# Substitutions in a minibinder against a *Nocardia camponoti* protein

The target was the NADH-ubiquinone oxidoreductase 51kDa subunit FMN-binding domain-containing protein of *Nocardia camponoti*.

Target sequence: MITVNVPRESAVADYLRQGGQRGLRRAFELGATRVRAEVELSGLRGHAGTGLPASIIWQTVASSSASDKYICGNADAGSATSVADHGVLERDPFRLLEGMVIAGYAVGAHVGYLYLCAEQPRAAAVISDAIGIARDEGWLGDDILESGFDFDVQLRVGGGAHICRETPTETADFVPSPQAITELFGHPTVVDDIPTLLSVPTVLAVGGSAFARVGRAAAQ

Starting binder sequence: MSEEGFDPEEVREDFIEFIEDLYKNGLITEEQKEKAIEIIKNASPEVLRRLAELFVYDPALFFFLLNYPDLFEAFVKSLGEEEER

This is the structural model for those sequences.
């Protein structure tokens, strides 16, 4: 009897009970173009609602003919915001991973990078464990949920402060351009904040119009 | 401008419908749905405005709170206390 994985089994069961992977399964049924359309209908935007609509960022990367594209989630802002993001990541790591897979599918990316703050080792440990569990469950890696889509996530600790600044400083990893696609390692990359990525599975599960109804009423 | 366009009863209804959609799609439990709807039904117009602003600026935090009804209730109560100030 080898049952020391009861906490792991409980975490997977809990996520599935709360509708985990329903958004991703819906995304595979819709196809990438319709996923981007749902995100557009949702009105979802990052940067505490002040950023560009996520749909514009995703469409720009999707339209690129580059063979390699990435998804980037950045929780290493070096600020109080980063601390709050890590707290949510510790409570709902699988939803973040699901959101990254959906974004990757929508734009044709197969690798995601998640930048975490070095000052938050608990969040890094939780996310690293969640990535391993997701791979074992077929939620990351090859042929995700028997869809034929491949996607995986690599964890980066530190270095993300350059990505989340209002005016990103050019680094070896990123080359900012006011009229061009953000690039990571020279490849077109969707860079989303953590709250945006965490919302994506819900948008797909309920539909963009349902999500937007509350957002439009709030903006009036 | 947003004050003139803000209809708190329409916003209340929109939130309730959205919470029902979350339940129908298996994203929250019946208990979570019932508690969230009760909170929305009793929210003041200014609290509803603040919740709507939260949804626009940080929808992930809104969804997180729905999974933890006691935290959601405390958060909404804190918004009402700010009204008094």
């Amino acid at each position: 009897m080898i049952t020391v994985n009861v906490p792991r089994e409980s975490a997977v069961a809990d996520y599935l009970r709360q509708g985990g992977q329903r958004g991703l399964r819906r995304a595979f049924e819709l196809g990438a173009t319709r996923v981007r359309a749902e995100v557009e209908l949702s009105g979802l935007r990052g940067h505490a609602g002040t950023g560009l609509p996520a749909s514009i960022i995703w469409q720009t990367v999707a339209s690129s003919s580059a063979s390699d594209k990435y998804i980037c989630g950045n929780a290493d802002a070096g600020s109080a915001t980063s601390v709050a993001d890590h707290g949510v990541l510790e409570r709902d790591p699988f939803r973040l991973l699901e959101g990254m897979v959906i974004a990757g599918y929508a734009v044709g990316a197969h690798v995601g990078y998640l930048y975490l703050c070095a000052e938050q080792p608990r969040a890094a440990a939780v996310i690293s464990d969640a990535i391993g569990i997701a791979r074992d469950e077929g939620w990351l890696g090859d042929d995700i949920l028997e869809s034929g889509f491949d996607f995986d996530v690599q964890l980066r600790v530190g270095g993300g402060a350059h990505i989340c600044r209002e005016t990103p400083t050019e680094t070896a990893d990123f080359v900012p351009s006011p009229q061009a696609i953000t690039e990571l390692f020279g490849h077109p990359t969707v860079v989303d904040d953590i709250p945006t990525l965490l919302s994506v599975p819900t948008v797909l599960a309920v539909g963009g119009s349902a999500f937007a109804r509350v957002g439009r009423a709030a903006a009036q | 401008m947003s004050e003139e366009g803000f209809d708190p009863e329409e916003v209340r209804e929109d939130f309730i419908e959205f919470i029902e959609d979350l339940y129908k799609n298996g994203l929250i439990t019946e208990e979570q749905k019932e508690k969230a709807i009760e909170i929305i039904k009793n929210a003041s117009p200014e609290v509803l405005r603040r919740l709507a602003e939260l949804f626009v600026y940080d929808p992930a935090l809104f969804f997180f709170l729905l999974n933890y009804p006691d935290l959601f209730e405390a958060f909404v109560k804190s918004l009402g206390e700010e009204e008094e100030r």

All structures and effects on binding described here were computed, not measured.

## Trial 1: Asp21→Met/Leu27→Val/Phe55→Ile/Phe63→Tyr

Asp21→Met/Leu27→Val/Phe55→Ile/Phe63→Tyr was predicted to worsen binding greatly relative to the parent, the best design so far (here the starting sequence). The variant could not be placed reliably on the target. In the parent, binder Asp21 formed a salt bridge with target Arg213, Leu27 lay against target Gly19, Thr202 and Ala205, and both phenylalanines met target Phe211. Lost charge pairing or altered packing could have been responsible. The parent was retained.

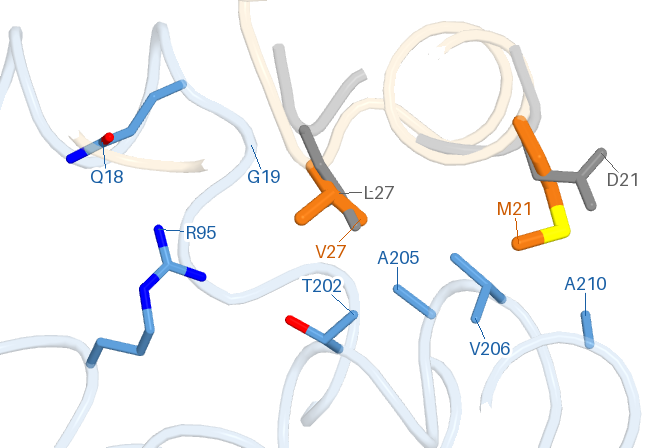
Leu27→Val and Asp21→Met, with old side chains in gray, new ones in orange and target residues, including Gly19, Thr202, Ala205 and Val206, in blue. Here and below, any dashes link polar atoms that lie close in one sampled model; the discussion ignores those that don't recur across predictions.

## Trial 2: Asn25→Arg/Asn67→Leu

The Asn25→Arg/Asn67→Leu variant was expected to bind less tightly than the parent and was discarded. Binder Arg25 hydrogen-bonded to the backbone of target Val206 but lost the asparagine's contact with target Ala205. Binder Leu67 settled against target Gln18, while binder Phe18 left target Ala210. The new contacts apparently did not offset the losses.

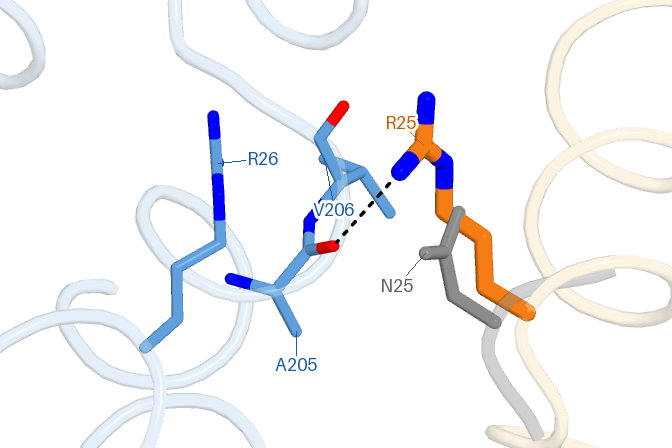
Asn25→Arg beside target Arg26, Ala205 and Val206.

## Trial 3: Val11→Ala/Tyr57→Ala

When Val11→Ala/Tyr57→Ala was applied, modelled binding strengthened, and the variant became the parent. Binder Ala11 lost the valine's contact with target Ala217, whereas Ala57 touched target Ala48 as the tyrosine had. Neither larger side chain seemed essential, but the contacts did not explain the gain.

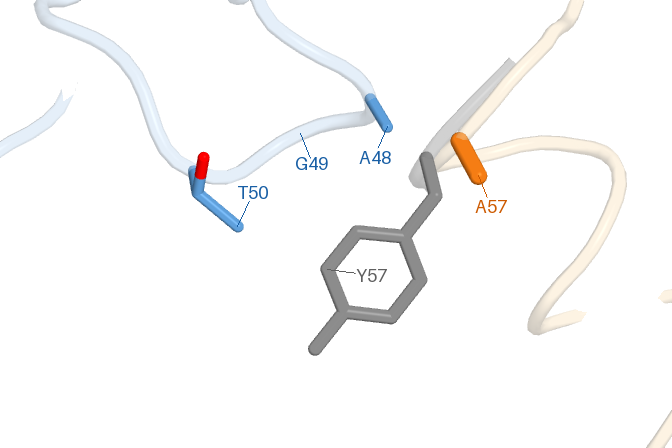
Tyr57→Ala beside target Ala48, Gly49 and Thr50.

## Trial 4: Asn25→Pro/Leu27→Ile

Within the binder, Asn25→Pro/Leu27→Ile sharply decreased predicted affinity and was not kept. Position 25 exchanged packing against target Ala205 for a backbone hydrogen bond to target Arg22. Binder Ile27 still reached target Ala205, but no longer Gly19 or Thr202. Proline may have distorted the binder's first helix, and β-branched isoleucine may have fitted the site less well than leucine.

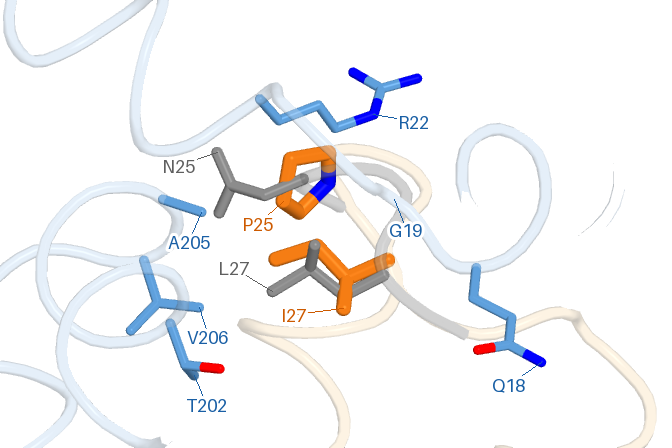
Leu27→Ile and Asn25→Pro near target Gly19, Arg22, Thr202 and Ala205.

## Trial 5: Asp7→Asn/Asp14→Tyr/Pro59→Met/Phe64→Asp

Once Asp7→Asn/Asp14→Tyr/Pro59→Met/Phe64→Asp was made, the computed interaction was severely undermined, so the parent stood. No dependable complex emerged. Binder Asp7 had lacked a stable contact, while Asp14, Pro59 and Phe64 had rested against target Arg213, Phe211 and Arg91, respectively. Added bulk at 14 or 59 and loss of the ring at 64 were all plausible causes.

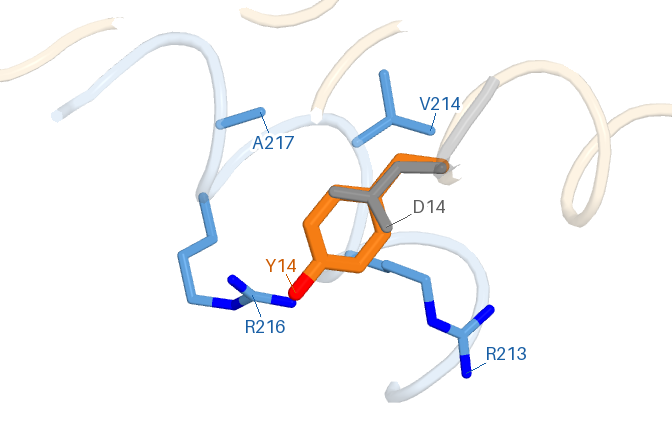
Asp14→Tyr, superimposed on the parent's pose, near target Arg213, Val214 and Ala217.

## Trial 6: Glu17→Asp/Phe18→Met

Glu17→Asp/Phe18→Met was predicted to worsen binding and was dropped. Binder Asp17, a methylene shorter than glutamate, kept the charge but lost the salt bridge to target Arg213. Binder Met18 held target Phe211 and Val214 but not Ala210. Elsewhere, binder Leu27 and Phe63 parted from target Gly19 and Ser199, respectively. Reach and shape thus seemed to matter even when charge and hydrophobicity were conserved.

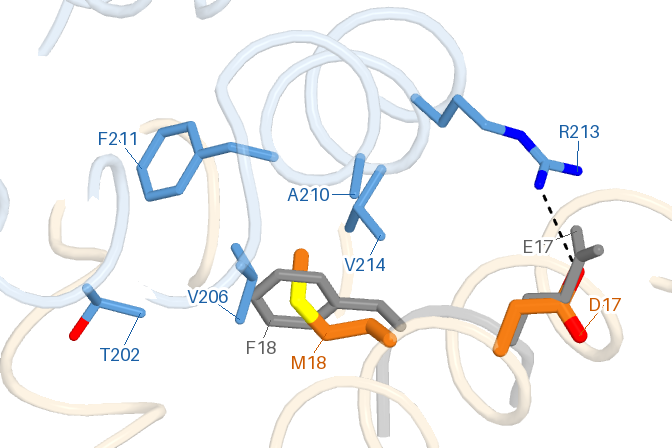
Phe18→Met and Glu17→Asp with target Ala210, Phe211, Arg213 and Val214.

## Trial 7: Glu10→Ser/Glu17→Ile/Leu22→Trp/Glu53→Tyr

The Glu10→Ser/Glu17→Ile/Leu22→Trp/Glu53→Tyr variant was expected to bind far less tightly than the parent and was rejected. Its position on the target was uncertain. Isoleucine could not reproduce the salt bridge from binder Glu17 to target Arg213, and tryptophan may have been too large where binder Leu22 had met target Val206. Binder Glu10 and Glu53 had only grazed the target.

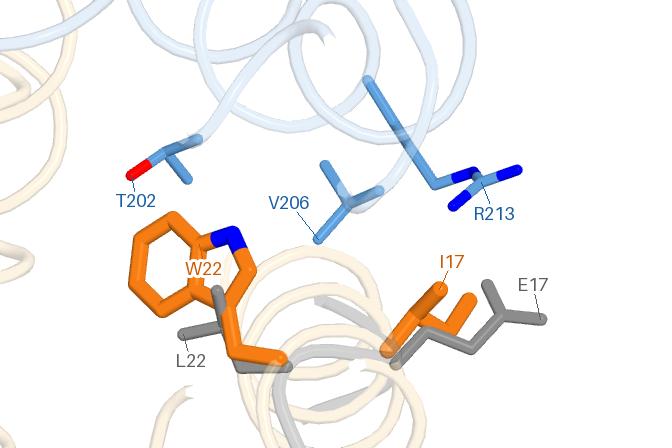
Leu22→Trp and Glu17→Ile, overlaid on the parent's pose, with target Thr202, Val206 and Arg213.

## Trial 8: Phe6→Met/Phe18→Val/Leu27→Phe/Ala52→Ile

When Phe6→Met/Phe18→Val/Leu27→Phe/Ala52→Ile was applied, modelled binding weakened greatly, and the parent was kept. Without a credible bound structure, causes could only be inferred. Valine probably could not cover target Ala210, Phe211 and Val214 as binder Phe18 had, while the larger Phe27 and Ile52 may have crowded target Thr202 and Ala218, respectively. Binder Phe6 had been peripheral.

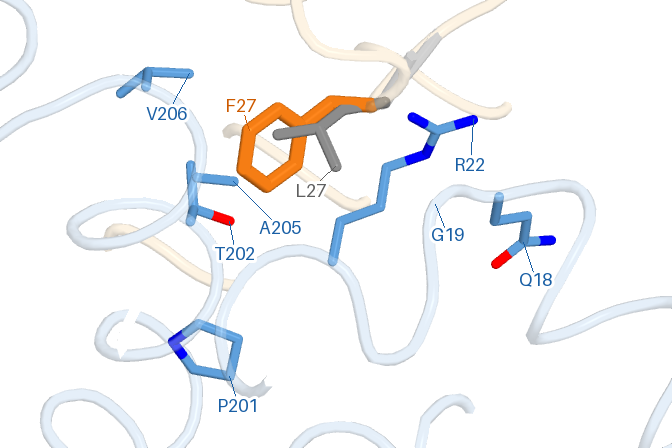
Leu27→Phe, placed on the parent's pose, among target Gly19, Thr202 and Ala205.

## Trial 9: Asp7→Lys/Leu27→Arg/Ala52→Thr/Phe55→Asn

Within the binder, Asp7→Lys/Leu27→Arg/Ala52→Thr/Phe55→Asn greatly decreased predicted affinity and was not carried forward. The binding geometry was unresolved. Although position 7 had no lasting contact, the other substitutions put polar or charged groups at packing sites. Arginine at 27 would probably be costly to bury, and asparagine offered little to replace the ring of binder Phe55 against target Phe211, Val214 and Gly215.

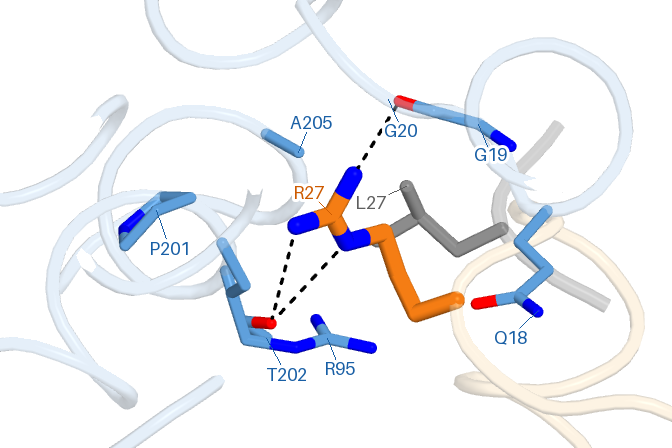
Leu27→Arg near target Gly19, Arg95, Thr202 and Ala205.

## Trial 10: Phe15→Leu/Phe55→Lys

Once Phe15→Leu/Phe55→Lys was made, the computed interaction was badly undermined, leaving the parent in place. No trustworthy arrangement of the chains was found. Both binder rings had leaned on target Val214, and Phe55 also on target Phe211 and Gly215. A charge on this nonpolar patch was a likely liability, though its effect was not separated from that of binder Leu15.

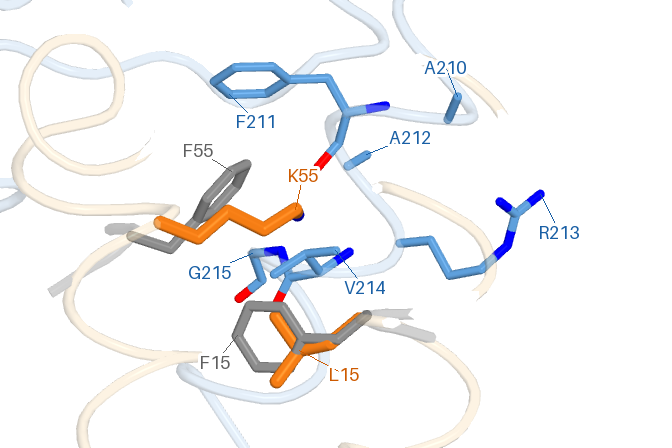
Phe55→Lys and Phe15→Leu, superimposed on the parent's pose, with target Phe211, Val214 and Gly215.

## Trial 11: Asp14→Ala/Pro59→Ser/Phe63→Leu/Arg85→Gln

Asp14→Ala/Pro59→Ser/Phe63→Leu/Arg85→Gln was predicted to improve binding, and this variant became the parent. Binder Ala14 touched target Val214 in addition to Arg213. Binder Ser59 stayed against target Phe211 and added a hydrogen bond to target Ser199. Position 63 moved from target Ser199, Thr202 and Phe211 to Arg95, and position 85 remained unengaged.

Target Arg213 gained salt bridges with binder Glu10 and Glu13 while losing that with Asp21. Binder Phe18 and Leu27 lost target Ala210 and Gly19, respectively. The new polar interactions may have outweighed these losses, but no single substitution could be credited.

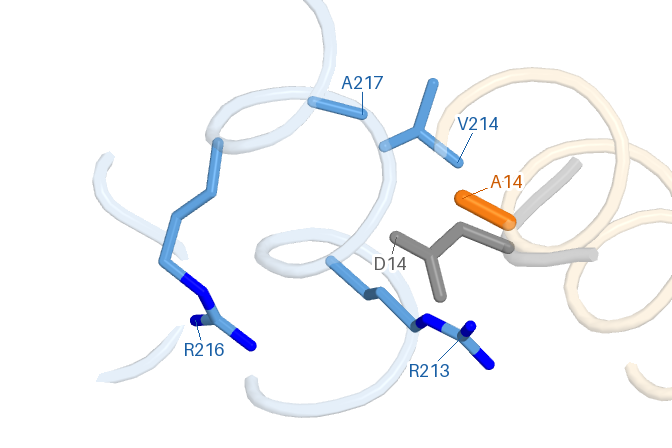
Asp14→Ala beside target Arg213, Val214 and Ala217.

## Trial 12: Val56→Leu/Ser59→Pro/Asn67→Gly/Phe75→Tyr

The Val56→Leu/Ser59→Pro/Asn67→Gly/Phe75→Tyr variant was expected to bind much less tightly than the new parent and was set aside. Restoring binder Pro59 removed the hydrogen bond to target Ser199, and Gly67 lost the asparagine's contact with target Gln18. These losses, perhaps with glycine loosening the fourth helix, seemed to outweigh binder Leu56 packing against target Ala218 and a new backbone hydrogen bond from binder Asn25 to target Arg22. Position 75 stayed outside the interface.

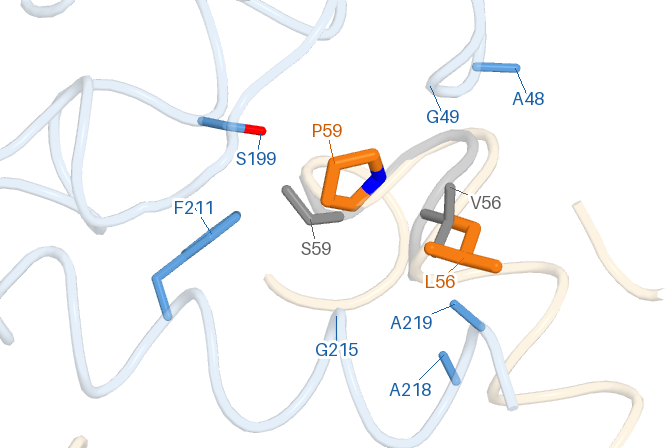
Val56→Leu and Ser59→Pro with target Ser199, Phe211 and Ala218.

## Trial 13: Gln32→Lys/Ala60→Gly

When Gln32→Lys/Ala60→Gly was applied, modelled binding weakened, and the parent remained. Binder position 32 had no stable target contact in either form. Binder Ala60 had sat against target Leu198, which glycine only brushed, so the methyl group may have supplied both packing and helix stability. Binder Glu10 also lost its salt bridge to target Arg213, although binder Leu27 regained target Gly19.

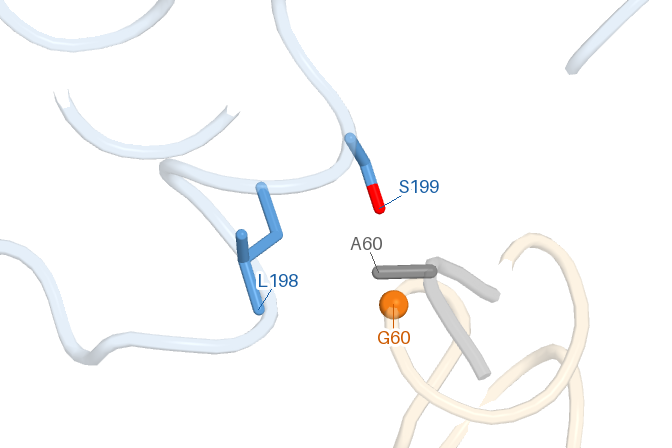
Ala60→Gly beside target Leu198 and Ser199.

## Trial 14: Glu13→Asp/Leu27→His/Phe64→Ser/Leu71→Phe

Within the binder, Glu13→Asp/Leu27→His/Phe64→Ser/Leu71→Phe steeply decreased predicted affinity and was not adopted. The complex could not be modelled with confidence. Shortening binder Glu13 may have broken its salt bridge to target Arg213, histidine may have suited target Thr202 and Ala205 less well than leucine, and serine removed the ring lying against target Arg91. Binder Leu71 had made no consistent contact.

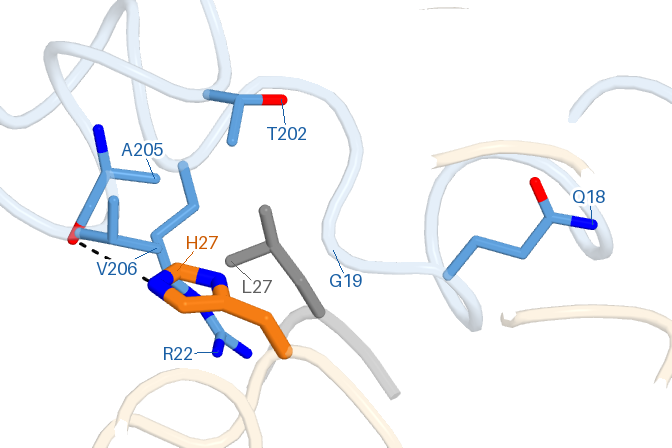
Leu27→His near target Gly19, Thr202 and Ala205.

## Trial 15: Val56→Leu/Leu61→Tyr

Once Val56→Leu/Leu61→Tyr was made, the computed interaction was preserved at about the level of the parent, which was retained. Binder Leu56 rested on target Ala218 and Ala219, where valine had only skimmed the surface, and position 61 remained marginal to target Arg91. The added packing brought no evident benefit, but the result suggested that Leu56 was not the main liability in trial 12.

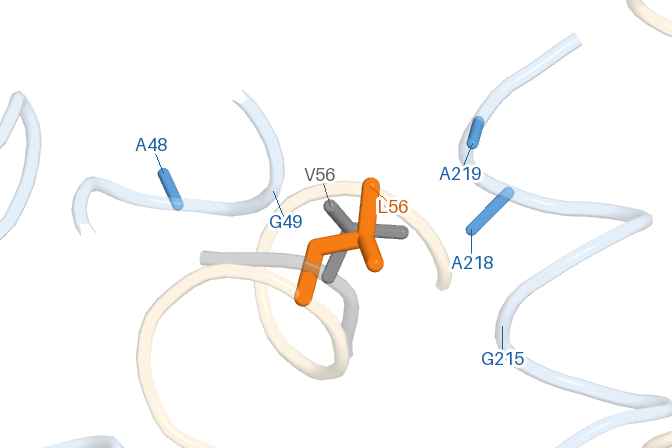
Val56→Leu near target Ala48, Gly215, Ala218 and Ala219.

## Retained: Val11→Ala/Asp14→Ala/Tyr57→Ala/Pro59→Ser/Phe63→Leu/Arg85→Gln

The best design combined the substitutions of trials 3 and 11. It was predicted to bind far better than the starting design, and its interface was modelled with confidence.

Final binder sequence: MSEEGFDPEEAREAFIEFIEDLYKNGLITEEQKEKAIEIIKNASPEVLRRLAELFVADSALFLFLLNYPDLFEAFVKSLGEEEEQ

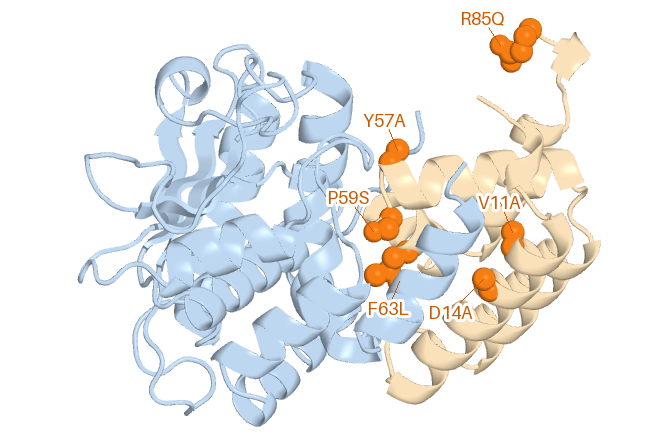
The final complex, with the target in pale blue, the binder in pale orange and side chains that differ from the start as orange spheres.

Because substitutions always came in groups, preferences at individual positions remained inferences. The predictions favored aromatic residues at binder positions 15, 18 and 55 over the nonpolar patch of target Phe211 and Val214, with glutamates at 10, 13 and 17 and a small alanine at 14 around target Arg213. They also favored binder Asn25 and Leu27 against target Ala205, flanking the backbone hydrogen bond from binder Gly26 to target Gly19. Along the binder's fourth helix, they favored serine at 59 to hydrogen-bond with target Ser199, and Ala60, Leu63, Phe64 and Asn67 against target Leu198, Arg95, Arg91 and Gln18, respectively.

The predictions disfavored variants that replaced binder Leu27, removed the rings at 15, 18, 55 or 64, shortened or neutralized the glutamates paired with target Arg213, or introduced glycine or proline into the contacting helices.